# Fitting a nanobody to a DUF1249 protein

An aspartate sits on one of the target's strands, offering a negative charge among tyrosine, leucine and lysine side chains. The target is a DUF1249 domain-containing protein from the Terrabacteria group, and the site runs from those strands to nearby loops and an acidic tail ending in leucine. All structures and binding effects described here were computed, not measured.

The target sequence: MAPTINERIFRKLERVIGELSDIPAYMKFEAHGFMDLGVDKLYGDEESITIALSHYFKQNGDMVPDPDMEVRIYPQMKMAEALTYQDSFGYQQVYLTPSQVNLKAKKDLNAFLNHWLSNIIEQGFERSGGNDDEL

The starting nanobody, 118 residues long: QVQLQESGGGLVQAGGSLRLSCAASGTISRFHIVGWYRQAPGKERELVAGIYRGGYTKYADSVKSRFTISRDNAKNTVYLQMNSLKPEDTAVYYCAARVRLGDDPDYWGQGTQVTVSS

Here is the predicted structure of the unmutated complex.
Amino acid sequence: MAPTINERIFRKLERVIGELSDIPAYMKFEAHGFMDLGVDKLYGDEESITIALSHYFKQNGDMVPDPDMEVRIYPQMKMAEALTYQDSFGYQQVYLTPSQVNLKAKKDLNAFLNHWLSNIIEQGFERSGGNDDEL
Amino acid sequence: QVQLQESGGGLVQAGGSLRLSCAASGTISRFHIVGWYRQAPGKERELVAGIYRGGYTKYADSVKSRFTISRDNAKNTVYLQMNSLKPEDTAVYYCAARVRLGDDPDYWGQGTQVTVSS
């Protein structure tokens, strides 16, 4: 059976950031010639961990997202899904409420995240800086 | 053009309390880390407290249990509640933000003076 898009996203996230069942508060990844990749842990419980995966660039002294995506990870199920997308032009979300889903956004954002992670892998991002207990 | 503006500094007697505010002109909830640094005369600037994007917090040992960092995303503001103040806490306090990992924050405020008298 071919993996689902959510299973593919999970596997690609593992290749980029490593073990997904225990994510620190913050991680940075670098690849020469590309914007730094940031991973922020936003929330976690027994079932899932939510992160923000982001690139930012500096424009006129401001840090501008390009993009910033919230992603929910289900370590036991080995699946992950896109939740939100933000850039300088706009904002999209998959779940309007816990029970109300935007099906077009769900399809589009998961497809985007899957391709974005492939680009990240191809570009050779590696973890930099220290662990998250250094300020 | 993200700008950070501190307020709430002043003169207080030992054992007293102050609350510092750091208002941002940009979206503070998306910064990886926002925190407070302080610099006493003749000393190097040191980290006091930080709050991560996800709400996790870190404190210098010298202020642990006396200081509390918090954030109000709707007001784009980070706070430092300082209780049981000591003369050793006398310093200029700076709000600072890191959008990326690195040794130095990407944005700094101008600083606010806190003076604790005996």
């Amino acid at each position: 059976m071919a993996p689902t898009i959510n299973e593919r996203i999970f596997r690609k996230l593992e290749r980029v950031i490593g073990e997904l069942s225990d994510i620190p508060a913050y991680m940075k990844f670098e690849a020469h010639g590309f914007m730094d990749l940031g991973v922020d842990k936003l929330y976690g419980d027994e079932e899932s961990i939510t992160i923000a995966l982001s690139h930012y660039f500096k424009q006129n002294g401001d840090m501008v997202p390009d993009p910033d995506m919230e992603v929910r990870i289900y370590p036991q199920m080995k699946m992950a899904e896109a939740l939100t997308y933000q850039d300088s032009f706009g904002y999209q979300q998959v779940y309007l409420t816990p029970s109300q889903v935007n099906l077009k956004a769900k399809k589009d954002l998961n497809a985007f995240l899957n391709h974005w992670l492939s680009n990240i892998i191809e570009q050779g991002f590696e973890r930099s800086g220290g662990n998250d207990d250094e300020l | 053009q993200v700008q950070l503006q501190e307020s709430g500094g002043g003169l207080v007697q030992a054992g007293g309390s102050l609350r510092l505010s750091c208002a941002a002109s940009g979206t503070i909830s998306r910064f990886h880390i926002v925190g407070w640094y302080r610099q006493a005369p003749g000393k190097e600037r040191e980290l006091v407290a930080g709050i991560y994007r996800g709400g996790y917090t870190k404190y210098a040992d010298s202020v642990k249990s006396r200081f509390t960092i918090s954030r109000d995303n709707a007001k784009n503001t980070v706070y430092l509640q300082m209780n049981s103040l000591k003369p050793e806490d006398t310093a200029v306090y700076y709000c600072a933000a890191r959008v990326r990992l690195g040794d130095d924050p990407d944005y700094w405020g101008q600083g606010t003076q806190v003076t604790v008298s005996s």

Numbering is sequential along each chain and follows no antibody scheme. In the starting model, that aspartate, Asp40, met the binder's His32 in CDR1 and Arg53 in CDR2. CDR3, the third binding loop, lay against the target's Tyr26, Lys28 and Met63, while the binder's Ile33, Leu47 and Arg98 surrounded the terminal Leu135. This nanobody was the first working design, to be replaced whenever a variant improved on it.

## Gly54Gln

The predicted interaction of the Gly54Gln variant lost a great deal of strength against the working design. Gly54, in CDR2, had only grazed the target's Lys41 and Leu42, and with glutamine there the binder could not be placed reliably. Glycine fits tight spaces and allows unusual backbone angles, and either property may have mattered.

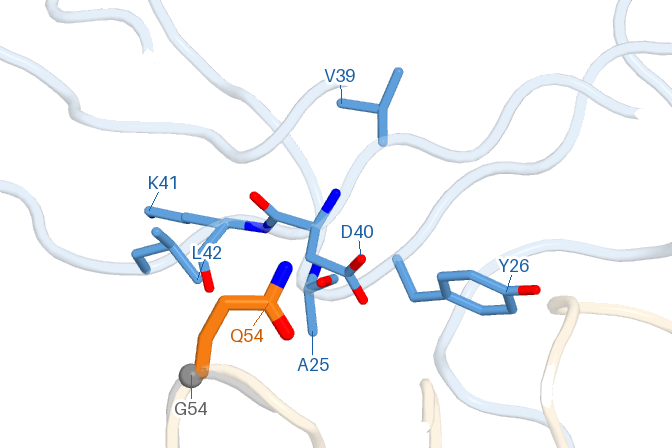
Gly54Gln laid onto the earlier pose, with the old residue in gray, the new side chain in orange and target residues, including Lys41 and Leu42, in blue. Dashes in these pictures mark polar contacts in a single prediction; the text counts only contacts that most of the models share.

## His32Lys

The His32Lys variant's computed affinity was lower than the working design's. The CDR1 histidine had rested against the target's Tyr26 and Asp40 and hydrogen-bonded to the latter, whereas the lysine variant gave no trustworthy pose. A flexible positive chain was probably a poor substitute for a ring that could pack and hydrogen-bond at once.

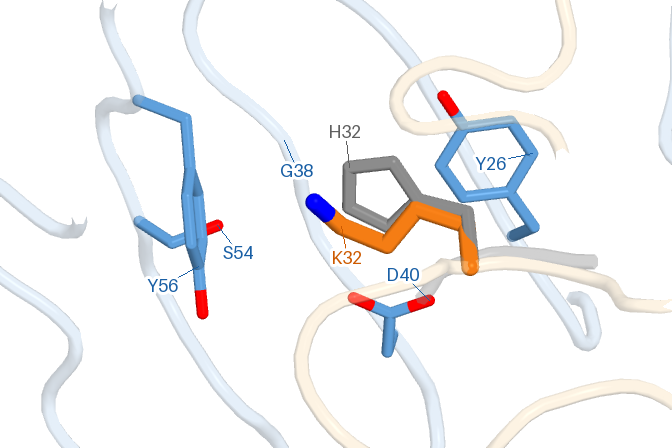
His32Lys laid onto the earlier pose, near the target's Tyr26 and Asp40.

## Gly102Thr

The Gly102Thr mutation was roughly neutral for predicted binding and was not kept. Both residues only brushed the target's Lys28 from CDR3. Elsewhere, the binder's Ile33 gained packing against the target's Tyr26, with no evident benefit.

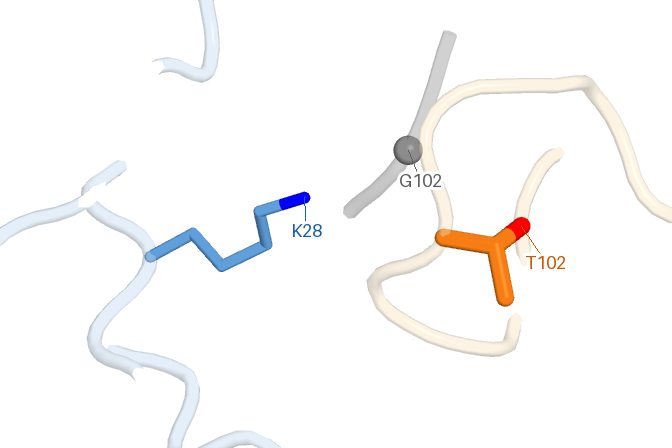
Gly102Thr beside the target's Lys28, with the old binder laid onto the new pose.

## Gly54Ile

So here was the deal with Gly54Ile: it was predicted to bind worse. Glycine's light contact with the target's Lys41 and Leu42 again gave way to an uncertain pose. With both a polar and a hydrophobic replacement faring badly, space or backbone shape seemed a likelier constraint than polarity.

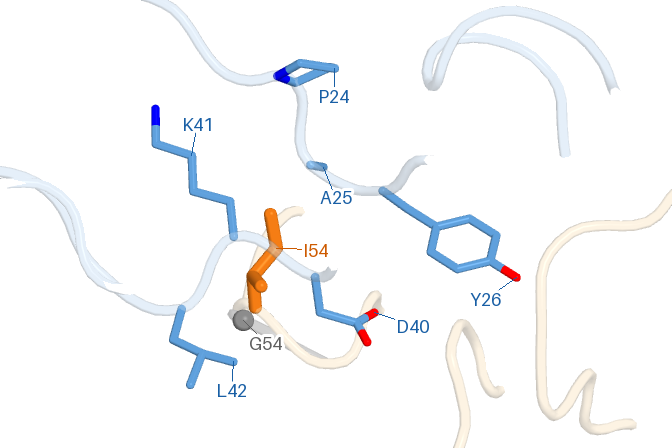
Gly54Ile laid onto the earlier pose, near the target's Asp40, Lys41 and Leu42.

## Leu101Asp

The modelled interaction of the Leu101Asp variant gained strength, and it became the working design. The CDR3 leucine had packed against the target's Tyr26 and Lys28, with a backbone hydrogen bond to Lys28. Aspartate stayed against Lys28 and made a hydrogen bond to Tyr26. That bond, and a negative charge near a lysine, may have outweighed repulsion from the target's nearby Asp36.

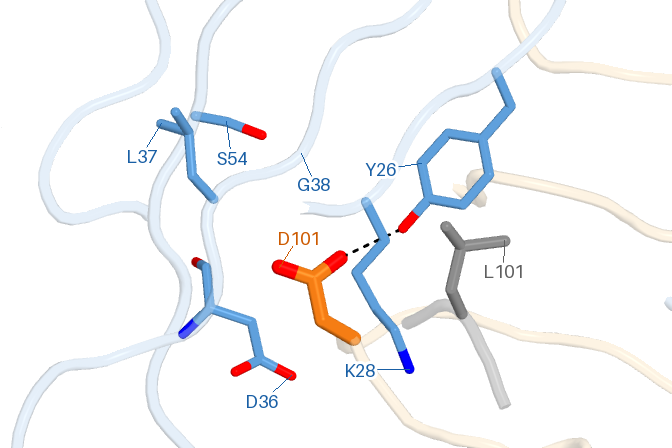
Leu101Asp among the target's Tyr26, Lys28 and Asp36, with the old binder laid onto the new pose.

## Arg53Ser

The Arg53Ser variant's predicted affinity was far below that of the new working design. From CDR2, arginine had formed salt bridges with the target's Asp40 and Asp68 while lying against Asp40 and Leu42. Serine held no lasting contact, the pose shifted, and the binder's Arg30 lost its hold on the target's Gln86. A short, neutral side chain presumably could not replace arginine's reach and charge.

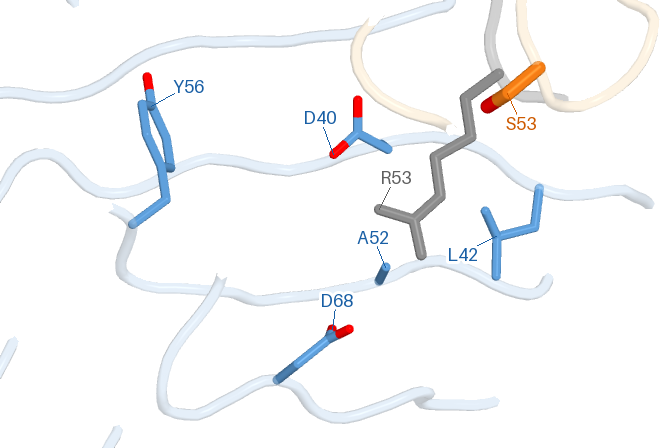
Arg53Ser with the target's Asp40, Leu42 and Asp68.

## Arg30Lys

The Arg30Lys mutation helped predicted binding and joined Leu101Asp in the working design. The CDR1 arginine had made a salt bridge to the target's Asp68, plus packing and a hydrogen bond with Gln86. Lysine merely skimmed the target's Tyr56 and Asp68, and the binder's Arg98 now sat near a like charge, the target's Lys28. These contacts did not explain the gain.

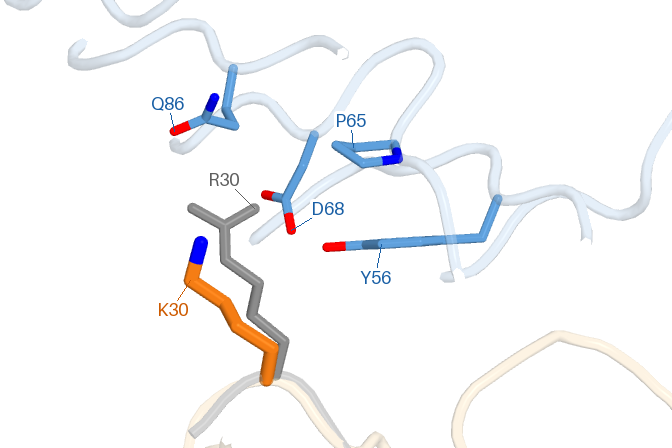
Arg30Lys with the target's Tyr56, Asp68 and Gln86.

## Tyr56Asn

Here was the deal with Tyr56Asn: in the model, it bound worse. The binder's Tyr56, in CDR2, had leaned on the target's Ala25 and Lys41, while asparagine scarcely reached Ala25. This variant alone could not separate the cost of removing the ring from that of introducing an amide.

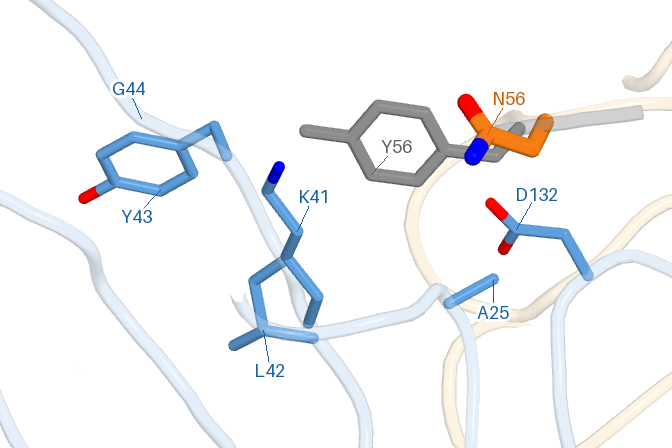
The binder's Tyr56Asn mutation near the target's Ala25 and Lys41.

## Arg53Ile

The computed interaction of the Arg53Ile variant was much weaker than the working design's, and no dependable pose emerged. Isoleucine might suit the target's hydrophobic Leu42, but it cannot reproduce the salt bridges to Asp40 and Asp68. Together with serine, it suggested that this position needed a long, positive side chain.

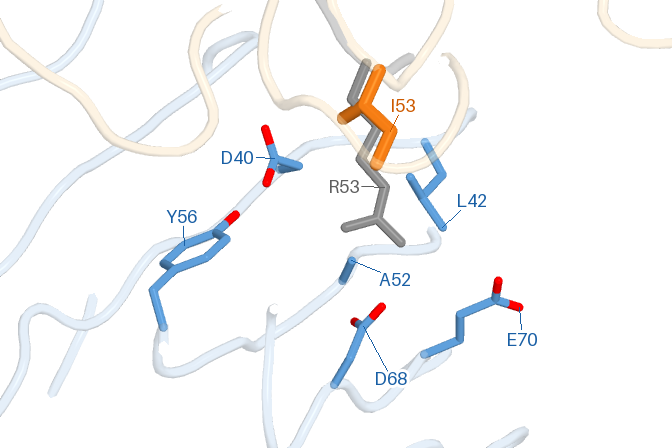
Arg53Ile with the target's Asp40, Leu42 and Asp68.

## Gly50Trp

The Gly50Trp variant's expected affinity was lower than the working design's. Gly50, in CDR2, had lightly touched the target's Leu135, and tryptophan found no stable partner. The binder's Ile33 and Tyr37 lost their contacts with Leu135, while its Tyr52 picked up the target's Asp132. The bulky ring may have displaced the tail.

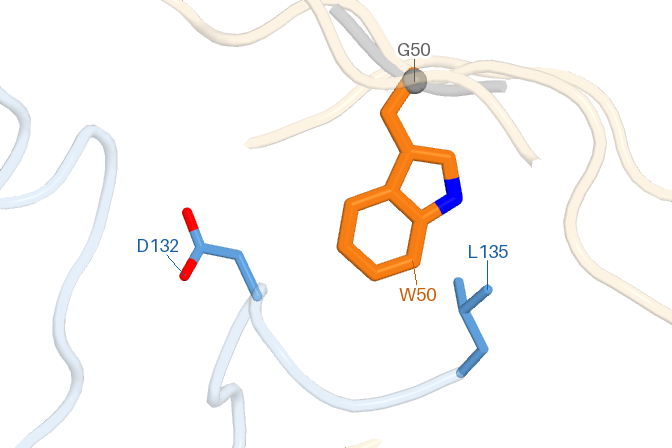
Gly50Trp with the target's Asp132 and Leu135.

## Gly50Thr

The Gly50Thr mutation made little difference to modelled binding, so glycine stayed. Threonine packed against the target's Leu135, but in the binder's framework Tyr37 lost its contacts with that leucine and Leu47 lost its packing on the target's Asp133. This smaller side chain apparently fitted, trading old contacts for a new one.

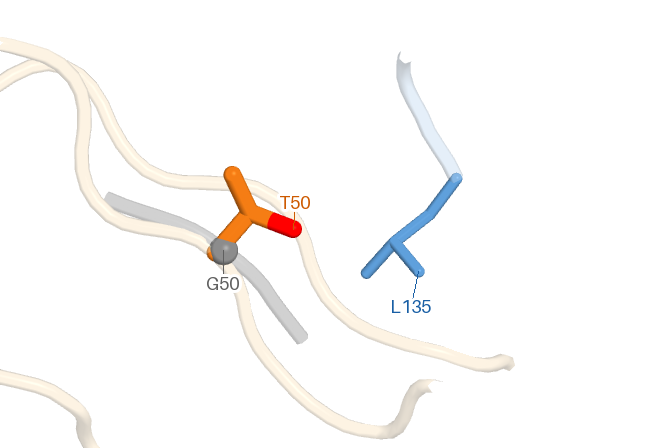
Gly50Thr beside the target's Leu135.

## Gly54Lys

The story with Gly54Lys was that it bound far worse in the prediction. Where glycine had sat lightly by the target's Lys41 and Leu42, lysine left the pose unresolved. Repulsion from Lys41 could have contributed, but crowding or backbone strain would better account for all three replacements.

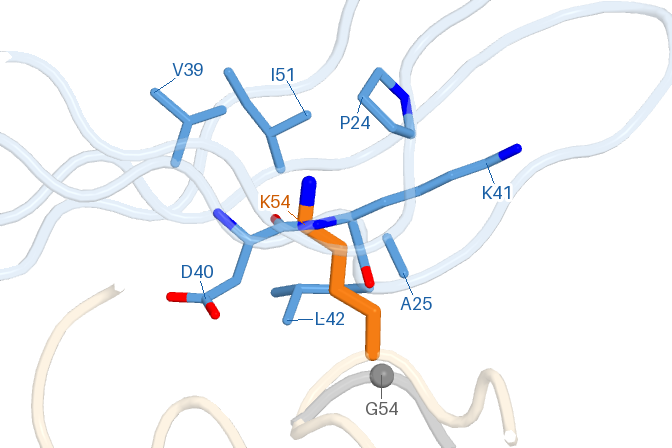
Gly54Lys laid onto the earlier pose, near the target's Asp40, Lys41 and Leu42.

## Asp103Asn

The predicted interaction of the Asp103Asn variant kept about the strength of the working design, which stayed unchanged. The CDR3 aspartate had formed a salt bridge with the target's Lys28 while sitting near the negative Glu30. Asparagine hydrogen-bonded to Lys28, and the binder's Gln1 lost a backbone hydrogen bond to the target's Asp62. Removing the charge may have cancelled an attraction and a repulsion together.

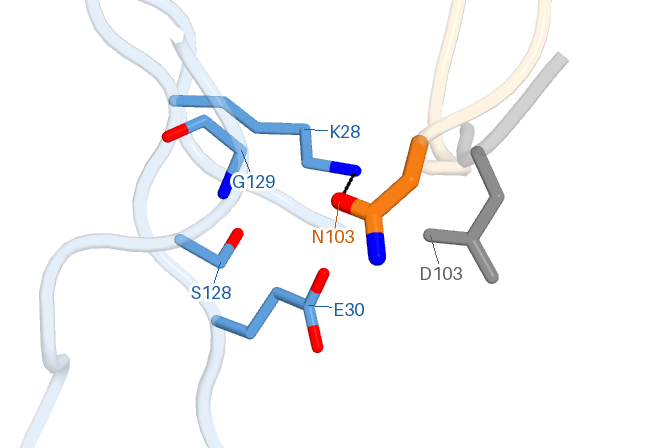
Asp103Asn with the target's Lys28 and Glu30.

## Asp103Lys

Seemingly, the Asp103Lys variant's computed affinity was about the same as the working design's, and it was not adopted. Lysine gave up the salt bridge to the target's Lys28 and only grazed Glu134, while the binder's Pro105 gained contact with the target's Leu135. Tolerance of a full charge reversal suggested that the bridge added little overall.

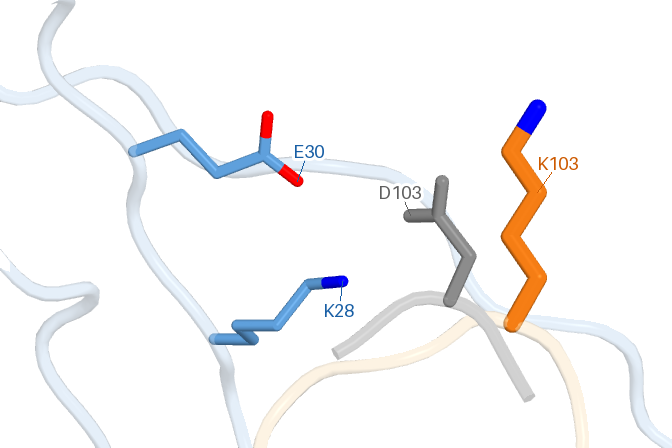
Asp103Lys with the target's Lys28 and Glu30.

## Tyr56Ala

The Tyr56Ala mutation was about neutral for predicted binding and was not carried forward. Like asparagine, alanine exchanged the ring's packing on the target's Ala25 and Lys41 for faint contact with Ala25. Lost packing alone was therefore unlikely to explain the asparagine result.

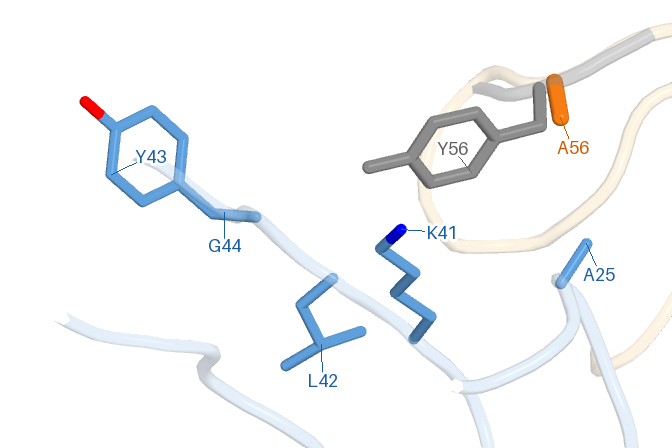
The binder's Tyr56Ala mutation near the target's Ala25 and Lys41.

## Tyr56Arg

So here was the deal with Tyr56Arg: it was expected to bind far worse. Arginine also lost the ring's packing and hardly reached the target's Ala25. The binder's Tyr52 and Lys58 gained hydrogen bonds to the tail's backbone, while its Asp101 lost packing with the target's Asp36. A positive charge near the target's Lys41 may have been costly, though the direct contacts did not distinguish the three replacements.

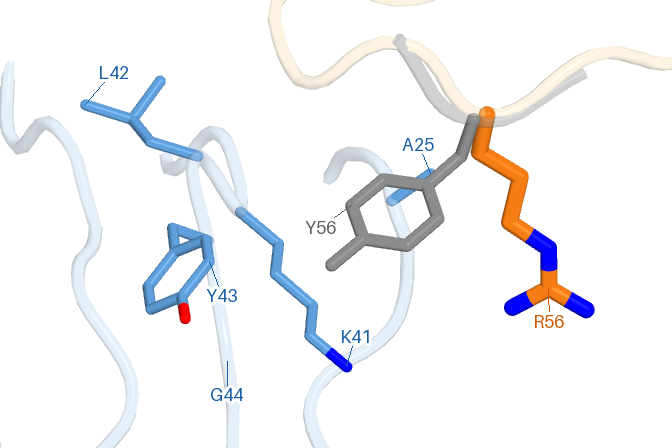
The binder's Tyr56Arg mutation near the target's Ala25 and Lys41.

## Lys58Leu

The modelled interaction of the Lys58Leu variant lost strength against the working design. The CDR2 lysine had hydrogen-bonded to the backbone of the target's Glu134, whereas leucine lay against Asp132 and Asp133. The binder's Asp103 also lost its salt bridge to the target's Lys28, and two like-charge pairings disappeared. A hydrophobic side chain was plausibly a poorer match for the acidic tail.

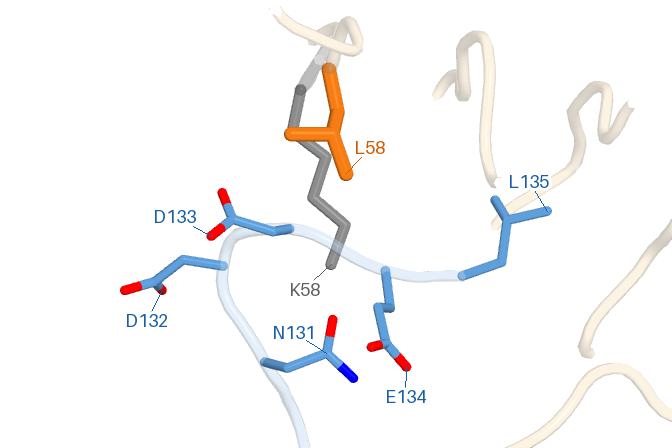
Lys58Leu beside the target's tail, from Asn131 to Leu135.

## The final design

The best design was Leu101Asp/Arg30Lys. It was predicted to bind far better than the starting nanobody, with moderate confidence in the modelled interface.

Its sequence: QVQLQESGGGLVQAGGSLRLSCAASGTISKFHIVGWYRQAPGKERELVAGIYRGGYTKYADSVKSRFTISRDNAKNTVYLQMNSLKPEDTAVYYCAARVRDGDDPDYWGQGTQVTVSS

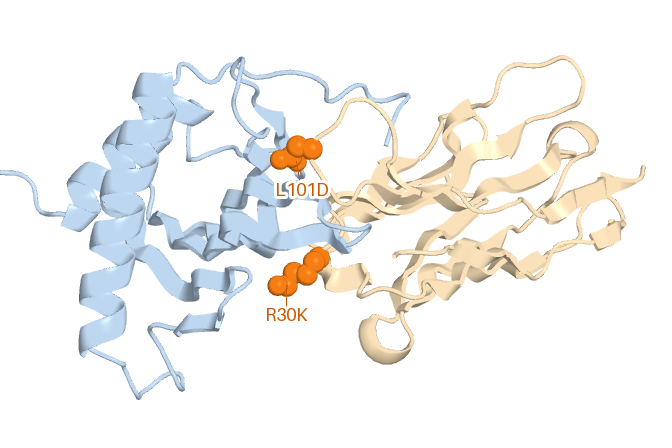
The final complex, with the target in pale blue, the binder in pale orange and the Leu101Asp/Arg30Lys side chains as orange spheres.

## What this target wants from a binder

The predictions favored an interface built around the target's Asp40. The binder's Arg53 supplied a long, positive side chain bridging Asp40 and Asp68, and its His32 supplied a hydrogen-bonding ring against Asp40 and Tyr26. Glycine was preferred at binder position 54, where every replacement tried lowered predicted binding.

The models also favored aspartate over leucine at binder position 101, beside the target's Tyr26 and Lys28, and lysine over arginine at position 30, for reasons the contacts left open. Along the target's tail, they preferred lysine to leucine at binder position 58, and a small residue at position 50, near where the binder's Ile33, Tyr37, Leu47 and Arg98 held Leu135.

Binder positions 102 and 103 tolerated the mutations tried, and position 56 accepted tyrosine or alanine. The predictions argued most strongly against replacing Arg53, adding a side chain at 54 or putting arginine at 56, and also disfavored lysine at 32, tryptophan at 50 and asparagine at 56.